The target is a beta-1,4-galactosyltransferase from Thalassomonas: MIFVTVGTFYFDPLIKALDALVAKGVIKEKVICQIGKGRYEPSHCEYFRYTQEIEPYIAQADLVICHGGTGSVLNLLLEEKKFLAVANTELADDHQTEFLSALAKDVPISWIRDLNKLEQVLVGGNIQPLPLSEYDFFNYNLCSDLVDFIKA

The starting design is a 91-residue, four-helix minibinder: MSEREELREELRRLIKQYRATSDPDEREDIAADMLFGFAEVVKLLPGNPAYQVQYLFLLDAGYALKAKDPGYPKKARELVLKIVDEVVANV

Modelled complex:
């Protein structure tokens, strides 16, 4: 099963692109989409807007396709999930691209900005789970640096 | 007063408020303000190679907690609150 999440906002171009790939038989797995506030309702994927518990969907997924929200990506890294992050460029600024490109300097995440690359990455890409412990960017002395600054 | 000293004084004030407040909603609101301040500290620390990722993460977490965003994942929320509690415990 592939789980797709755009969070609680919207990312209709991603949902449309995935729906089309299922319709064409490129994606053969069951696809479940969290579409948030999106207006596009896929015809070839199961979907919902909101849930109190997203964790069962993530746990059952063999692959997660997510937007580039910092909380969503961090959660998938902490779960050690196989995922593809797609930067949502429909937001007011390019915040998700900035985050994903900065993270990719230290963590070999699978991510795209251009939806024209979606099929290529899903068919021929080598998306691997990433153990967060090997890329300990959140434990890089953050708490001690903050404490030292505040006490100075 | 320097930018660093103003930020330091603001964070010390927020920590005092956090320690003195028992209401969970008020504590989370104060925690959100601390996360914004932590993001600013990270930008000021020279030689932090992870600062861009940490800055964006802390900033977004602050906004998510302030807005009580139901879409902010549980594990991410738990991690940022653990960071707040650890800093408060050691200052």
């Amino acid at each position: 099963m592939i789980f797709v999440t755009v969070g609680t906002f919207y990312f209709d171009p991603l949902i449309k692109a995935l729906d089309a790939l299922v319709a064409k038989g490129v994606i053969k797995e069951k696809v479940i989409c969290q579409i948030g506030k999106g207006r596009y309702e896929p015809s070839h994927c199961e979907y919902f807007r909101y849930t109190q518990e997203i964790e069962p969907y993530i746990a059952q997924a063999d692959l997660v396709i997510c937007h580039g929200g910092t909380g969503s990506v961090l959660n998938l890294l902490l779960e050690e999930k196989k995922f593809l992050a797609v930067a949502n460029t429909e937001l007011a600024d390019d915040h998700q691209t900035e985050f994903l490109s900065a993270l990719a300097k230290d963590v070999p995440i699978s991510w795209i900005r251009d939806l024209n690359k979606l099929e290529q990455v899903l068919v021929g890409g080598n998306i691997q789970p990433l153990p967060l412990s090997e890329y300990d960017f959140f434990n890089y002395n953050l708490c001690s640096d903050l404490v030292d600054f505040i006490k100075a | 007063m320097s930018e660093r000293e103003e930020l330091r004084e603001e964070l010390r004030r927020l920590i005092k408020q956090y320690r003195a407040t028992s209401d969970p909603d008020e504590r989370e609101d104060i925690a959100a303000d601390m996360l914004f301040g932590f993001a600013e500290v990270v930008k000021l620390l020279p030689g932090n190679p992870a600062y861009q990722v940490q800055y964006l993460f802390l900033l977004d977490a602050g906004y998510a907690l302030k807005a009580k965003d139901p879409g902010y994942p549980k594990k991410a929320r738990e991690l940022v609150l653990k960071i707040v509690d650890e800093v408060v415990a050691n200052v």

The site is mostly helical. Binder helices 1 and 2 cover target Leu146, Phe149 and Ile150. Helix 3 lies against target His95, Phe99, Ala102 and Phe137, while helix 4 runs from target Leu74 and Leu78 to Cys143 and Val147. All structures and binding outcomes here are computational estimates, and none has been measured.

Each trial mutates the parent, the best binder so far.

## Trial 1: Q54Y+F57L+A76V+L79F

Binder Gln54 hydrogen-bonds to the target's Phe137 backbone and touches Leu142. Binder Phe57, Ala76 and Leu79 surround target Leu74. The combination is predicted to be beneficial and becomes the parent.

Tyr54 keeps the hydrogen bond and adds packing against target Phe137. Val76 gains target Asn75, Phe79 gains target Leu78, and Leu57 gives up target Phe138. Fuller packing may explain the gain, though this trial cannot apportion credit.

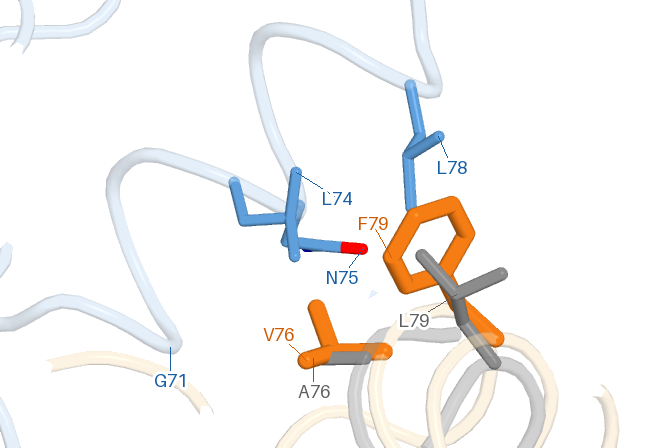
A76V+L79F beside target Gly71, Leu74, Asn75 and Leu78, with old side chains gray, new ones orange and target residues blue. Only one of the repeated predictions is pictured each time, with dashes for its possible hydrogen bonds; the description keeps to bonds found in a majority of the models.

## Trial 2: A50R

Binder Ala50 touches target Tyr140. Arginine is predicted to be neutral, so the parent stays.

Arg50 forms a salt bridge with target Asp106 and reaches Asp136 and Phe137, but it and binder Asn48 lose target Tyr140. These changes may cancel.

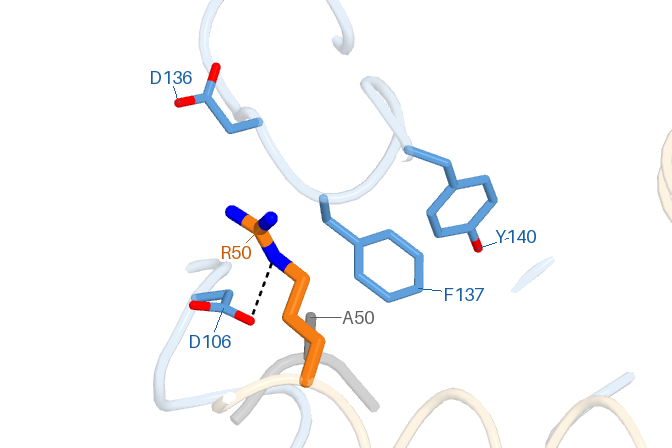
A50R with target Asp106, Asp136, Phe137 and Tyr140.

## Trial 3: Q52E

Binder Gln52 rests against target Ala102. No gain or loss is predicted, and glutamine remains.

Glu52 keeps that contact and pairs with target Lys105. The salt bridge may only repay the cost of taking water away from both charges.

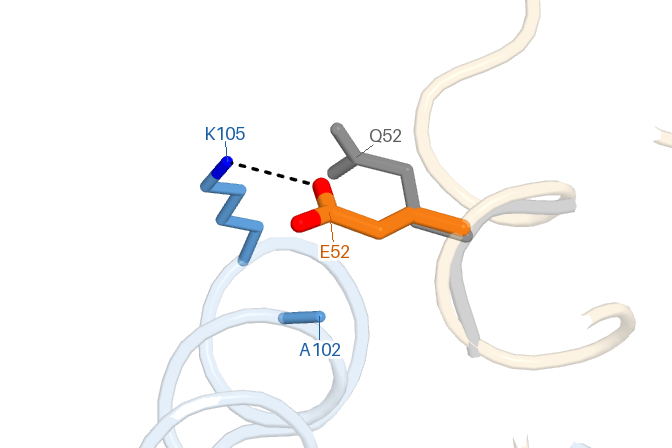
Q52E with target Ala102 and Lys105.

## Trial 4: L11P

In binder helix 1, Leu11 contacts target Ile150. The mutation is predicted to be neutral and is not kept.

Pro11 still meets Ile150, which binder Phe38 now touches in place of Ile15, perhaps preserving coverage. Proline usually destabilizes helices, so this tolerance deserves caution.

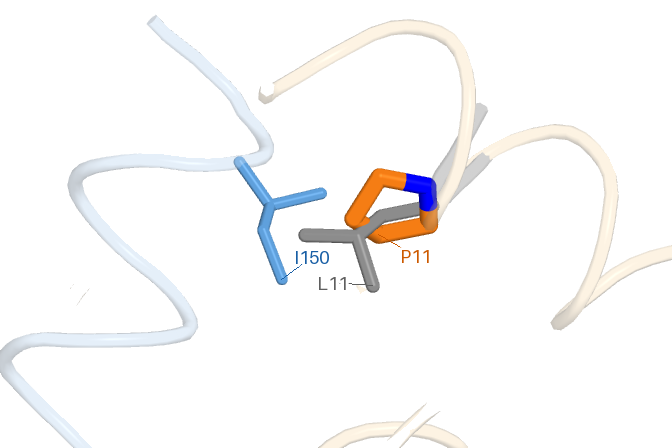
L11P beside target Ile150.

## Trial 5: V53A

Binder Val53, in helix 3, sits among target Phe99, Ala102, Leu103 and Phe137. Alanine brings a predicted gain and is carried forward.

Ala53 retains all four partners. A methyl group probably fits this space more comfortably, and alanine also favors a helix more than beta-branched valine does.

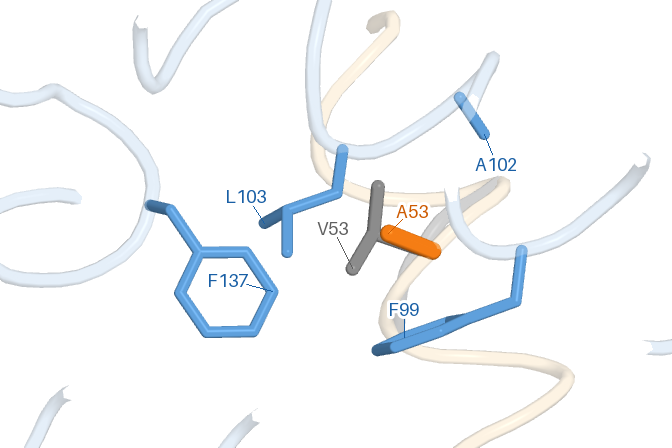
V53A among target Phe99, Ala102, Leu103 and Phe137.

## Trial 6: A50R

In the new parent, binder Ala50 contacts target Phe137. The prediction is again neutral, and alanine stays.

Arg50 makes salt bridges to target Asp106 and Asp136 but leaves Phe137. Charge pairing here seems worth no more than the small nonpolar contact it replaces.

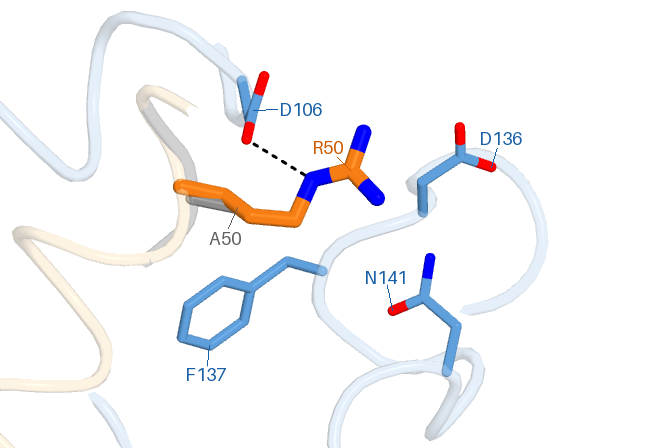
A50R with target Asp106, Asp136, Phe137 and Asn141.

## Trial 7: K75G

Binder Lys75 lies against target Leu78 and forms a salt bridge with Glu79. Removing its side chain is predicted to be neutral, leaving the parent unchanged.

Gly75 only grazes Leu78 and loses the bridge, which suggests that this charge pair contributes little.

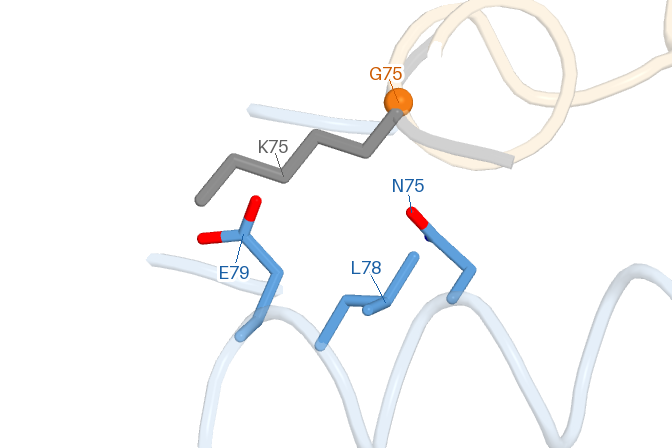
K75G near target Asn75, Leu78 and Glu79.

## Trial 8: L56F

Binder Leu56 contacts target His95, Glu98 and Phe99. Phenylalanine makes no predicted difference and is not adopted.

Phe56 meets the same residues. The surface apparently accepts either hydrophobic side chain without rewarding extra bulk.

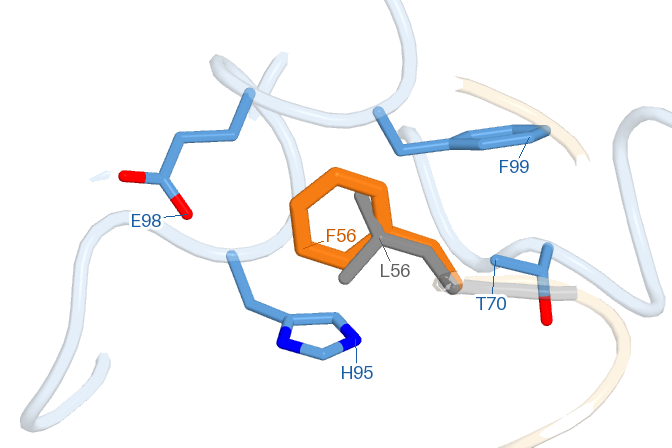
L56F with target Thr70, His95, Glu98 and Phe99.

## Trial 9: I15L+A53T+I83V+E86L

Binder Ile15 touches target Ile150, binder Ala53 nestles between target Phe99 and Phe137, and binder Ile83 and Glu86 meet target Cys143. The set is predicted to be deleterious and is dropped.

Thr53 hydrogen-bonds to the target's Ala102 backbone but loses both phenylalanines. Leu15 has no lasting contact, and Val83 hardly reaches Cys143, though Leu86 still meets it. Thinner packing is a plausible cause, but no single mutation can be blamed.

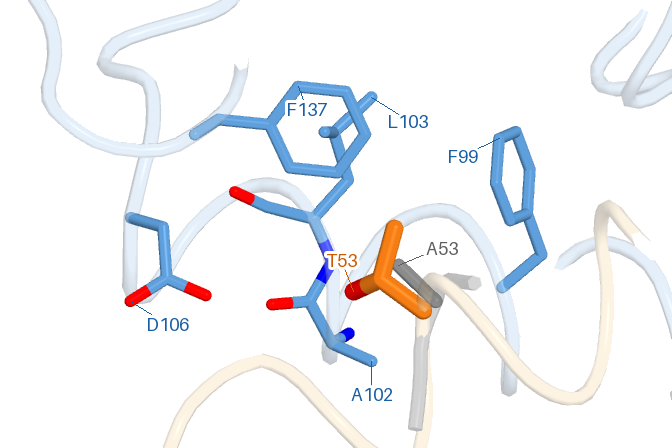
A53T among target Phe99, Ala102, Leu103, Asp106 and Phe137.

## Trial 10: R4Q

Binder Arg4 leans on target Phe149. The change is predicted to be neutral, and the parent stands.

Gln4 keeps this contact, so the positive charge is probably unnecessary.

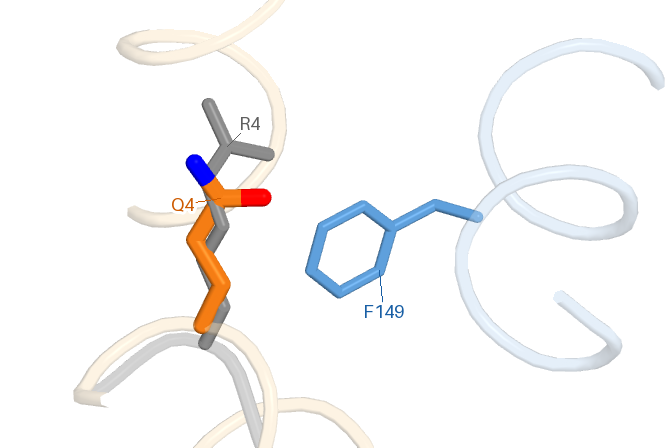
R4Q beside target Phe149.

## Trial 11: V41W+L57H+D60K+V91W

Binder Val41 touches target Leu146 and Phe149, and binder Val91 touches target Val147, Ile150 and Lys151. In helix 3, Leu57 contacts target Thr70 and Leu74, while Asp60 hydrogen-bonds to target Thr70 and His95. The result is a large predicted loss, and the set is discarded.

Trp41 adds target Leu142 and Asp145, but Trp91 loses Val147. Lys60 forfeits both hydrogen bonds, and His57 puts a polar ring against target Leu74 and Leu78. Lost bonds, mismatched polarity and crowding could each contribute.

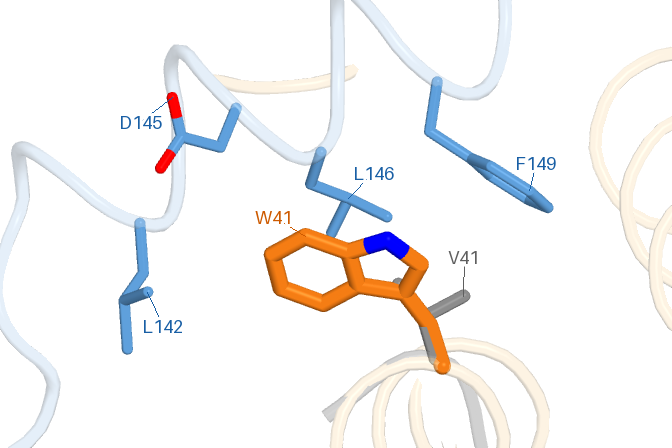
V41W with target Leu142, Asp145, Leu146 and Phe149, the old binder superimposed on the new pose.

## Trial 12: Y51F

Binder Tyr51 hydrogen-bonds to target Tyr140 and Asp145 and touches Leu142. Deleting its hydroxyl is predicted to be neutral, and tyrosine is retained.

Phe51 keeps only packing against Tyr140. The hydrogen bonds may add little because water can replace them.

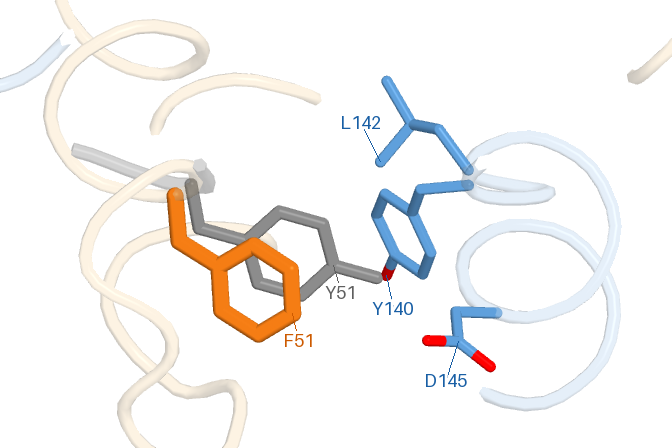
Y51F with target Tyr140, Leu142 and Asp145.

## Trial 13: R8V+L57N+K75M+V91M

Binder Arg8 hydrogen-bonds to the target's Phe149 backbone, and Leu57 covers target Thr70 and Leu74. Binder Lys75 pairs with target Glu79, while Val91 meets target Val147, Ile150 and Lys151. Together the mutations are predicted to be strongly deleterious, and none is kept.

Val8 loses the hydrogen bond, Asn57 trades its partners for target Phe99, and Met75 loses the salt bridge. Met91 preserves its contacts. Since the bridge seemed dispensable in trial 7, positions 8 and 57 are likelier causes, though neither is isolated.

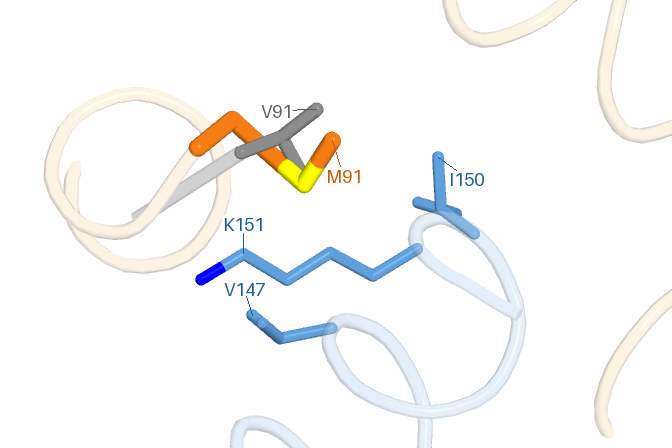
V91M with target Val147, Ile150 and Lys151.

## Trial 14: P73Q

Binder Pro73, in the loop before helix 4, touches target Gly71 and Asn75. Glutamine gives a predicted loss, so proline stays.

Gln73 has the same partners, so contacts do not explain the result. Proline's rigidity may help shape the loop.

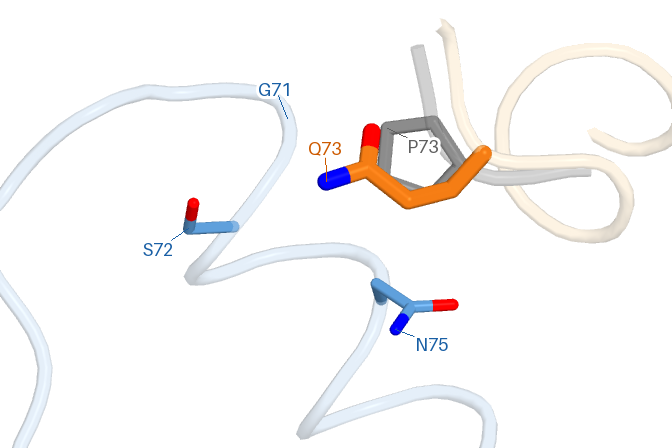
P73Q near target Gly71, Ser72 and Asn75.

## Trial 15: F79L

Binder Phe79 spans target Leu74 and Leu78. Restoring the starting leucine is predicted to be deleterious, and the parent is kept.

Leu79 touches target Leu78 and Phe138 but misses Leu74. This reversal isolates one mutation from trial 1 and suggests that the larger ring helps by covering both target leucines.

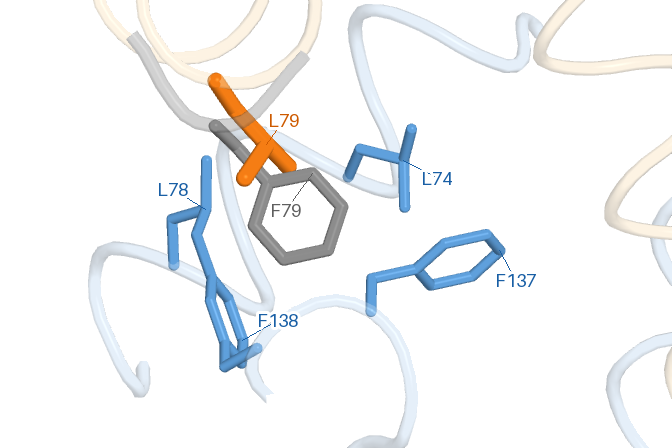
F79L with target Leu74, Leu78, Phe137 and Phe138.

## Trial 16: L56F+P73T+I83K+N90D

Binder Leu56 meets target His95, Glu98 and Phe99, and Pro73 meets target Gly71 and Asn75. Binder Ile83 and Asn90 touch target Cys143 and Val147, respectively. A loss is predicted, and the combination is set aside.

Phe56 keeps its partners. Thr73 and Asp90 gain hydrogen bonds to target Asn75 and Tyr140, respectively, while Lys83 only brushes the surface around Cys143. L56F alone was predicted to be neutral, so losing the proline or the Ile83 packing is a likelier explanation.

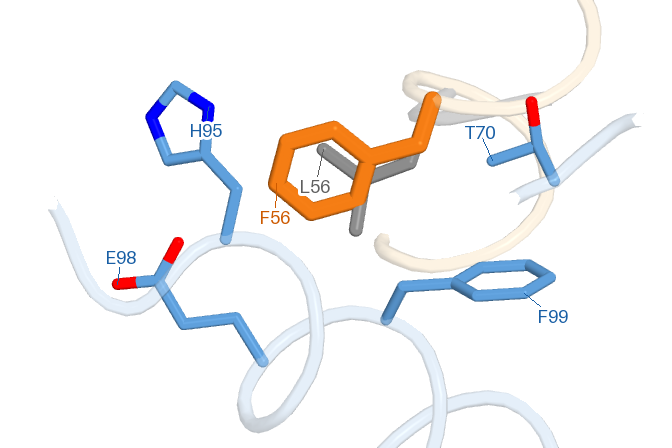
L56F beside target Thr70, His95, Glu98 and Phe99.

## What the predictions favor

The best design carries V53A+Q54Y+F57L+A76V+L79F, with a large predicted gain over the start and a confidently modelled interface: MSEREELREELRRLIKQYRATSDPDEREDIAADMLFGFAEVVKLLPGNPAYQAYYLLLLDAGYALKAKDPGYPKKVREFVLKIVDEVVANV

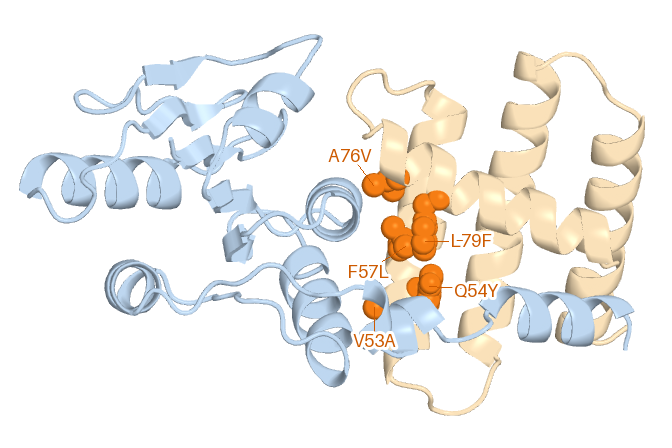
The final complex, with the target pale blue, the binder pale orange and side chains that differ from the start as orange spheres.

The clearest predicted preferences in the binder are a small alanine at 53, facing target Phe99 and Phe137, a phenylalanine at 79, across target Leu74 and Leu78, and a proline at loop position 73. Binder Tyr54, Leu57 and Val76 are supported only as part of a group.

The modelled interface also covers target Leu146, Phe149 and Ile150 with nonpolar side chains from binder positions 7, 11, 15, 38 and 41. Combined mutations suggest, less firmly, keeping the hydrogen bonds of binder Arg8 and Asp60, avoiding polar residues at 57 and 83, and being wary of tryptophan at 41 and 91.

Binder positions 4, 51 and 56 tolerate the substitutions tried, and salt bridges from 50, 52 or 75 make little predicted difference. Overall, the predictions favor nonpolar side chains sized to their sites over additional charge pairs.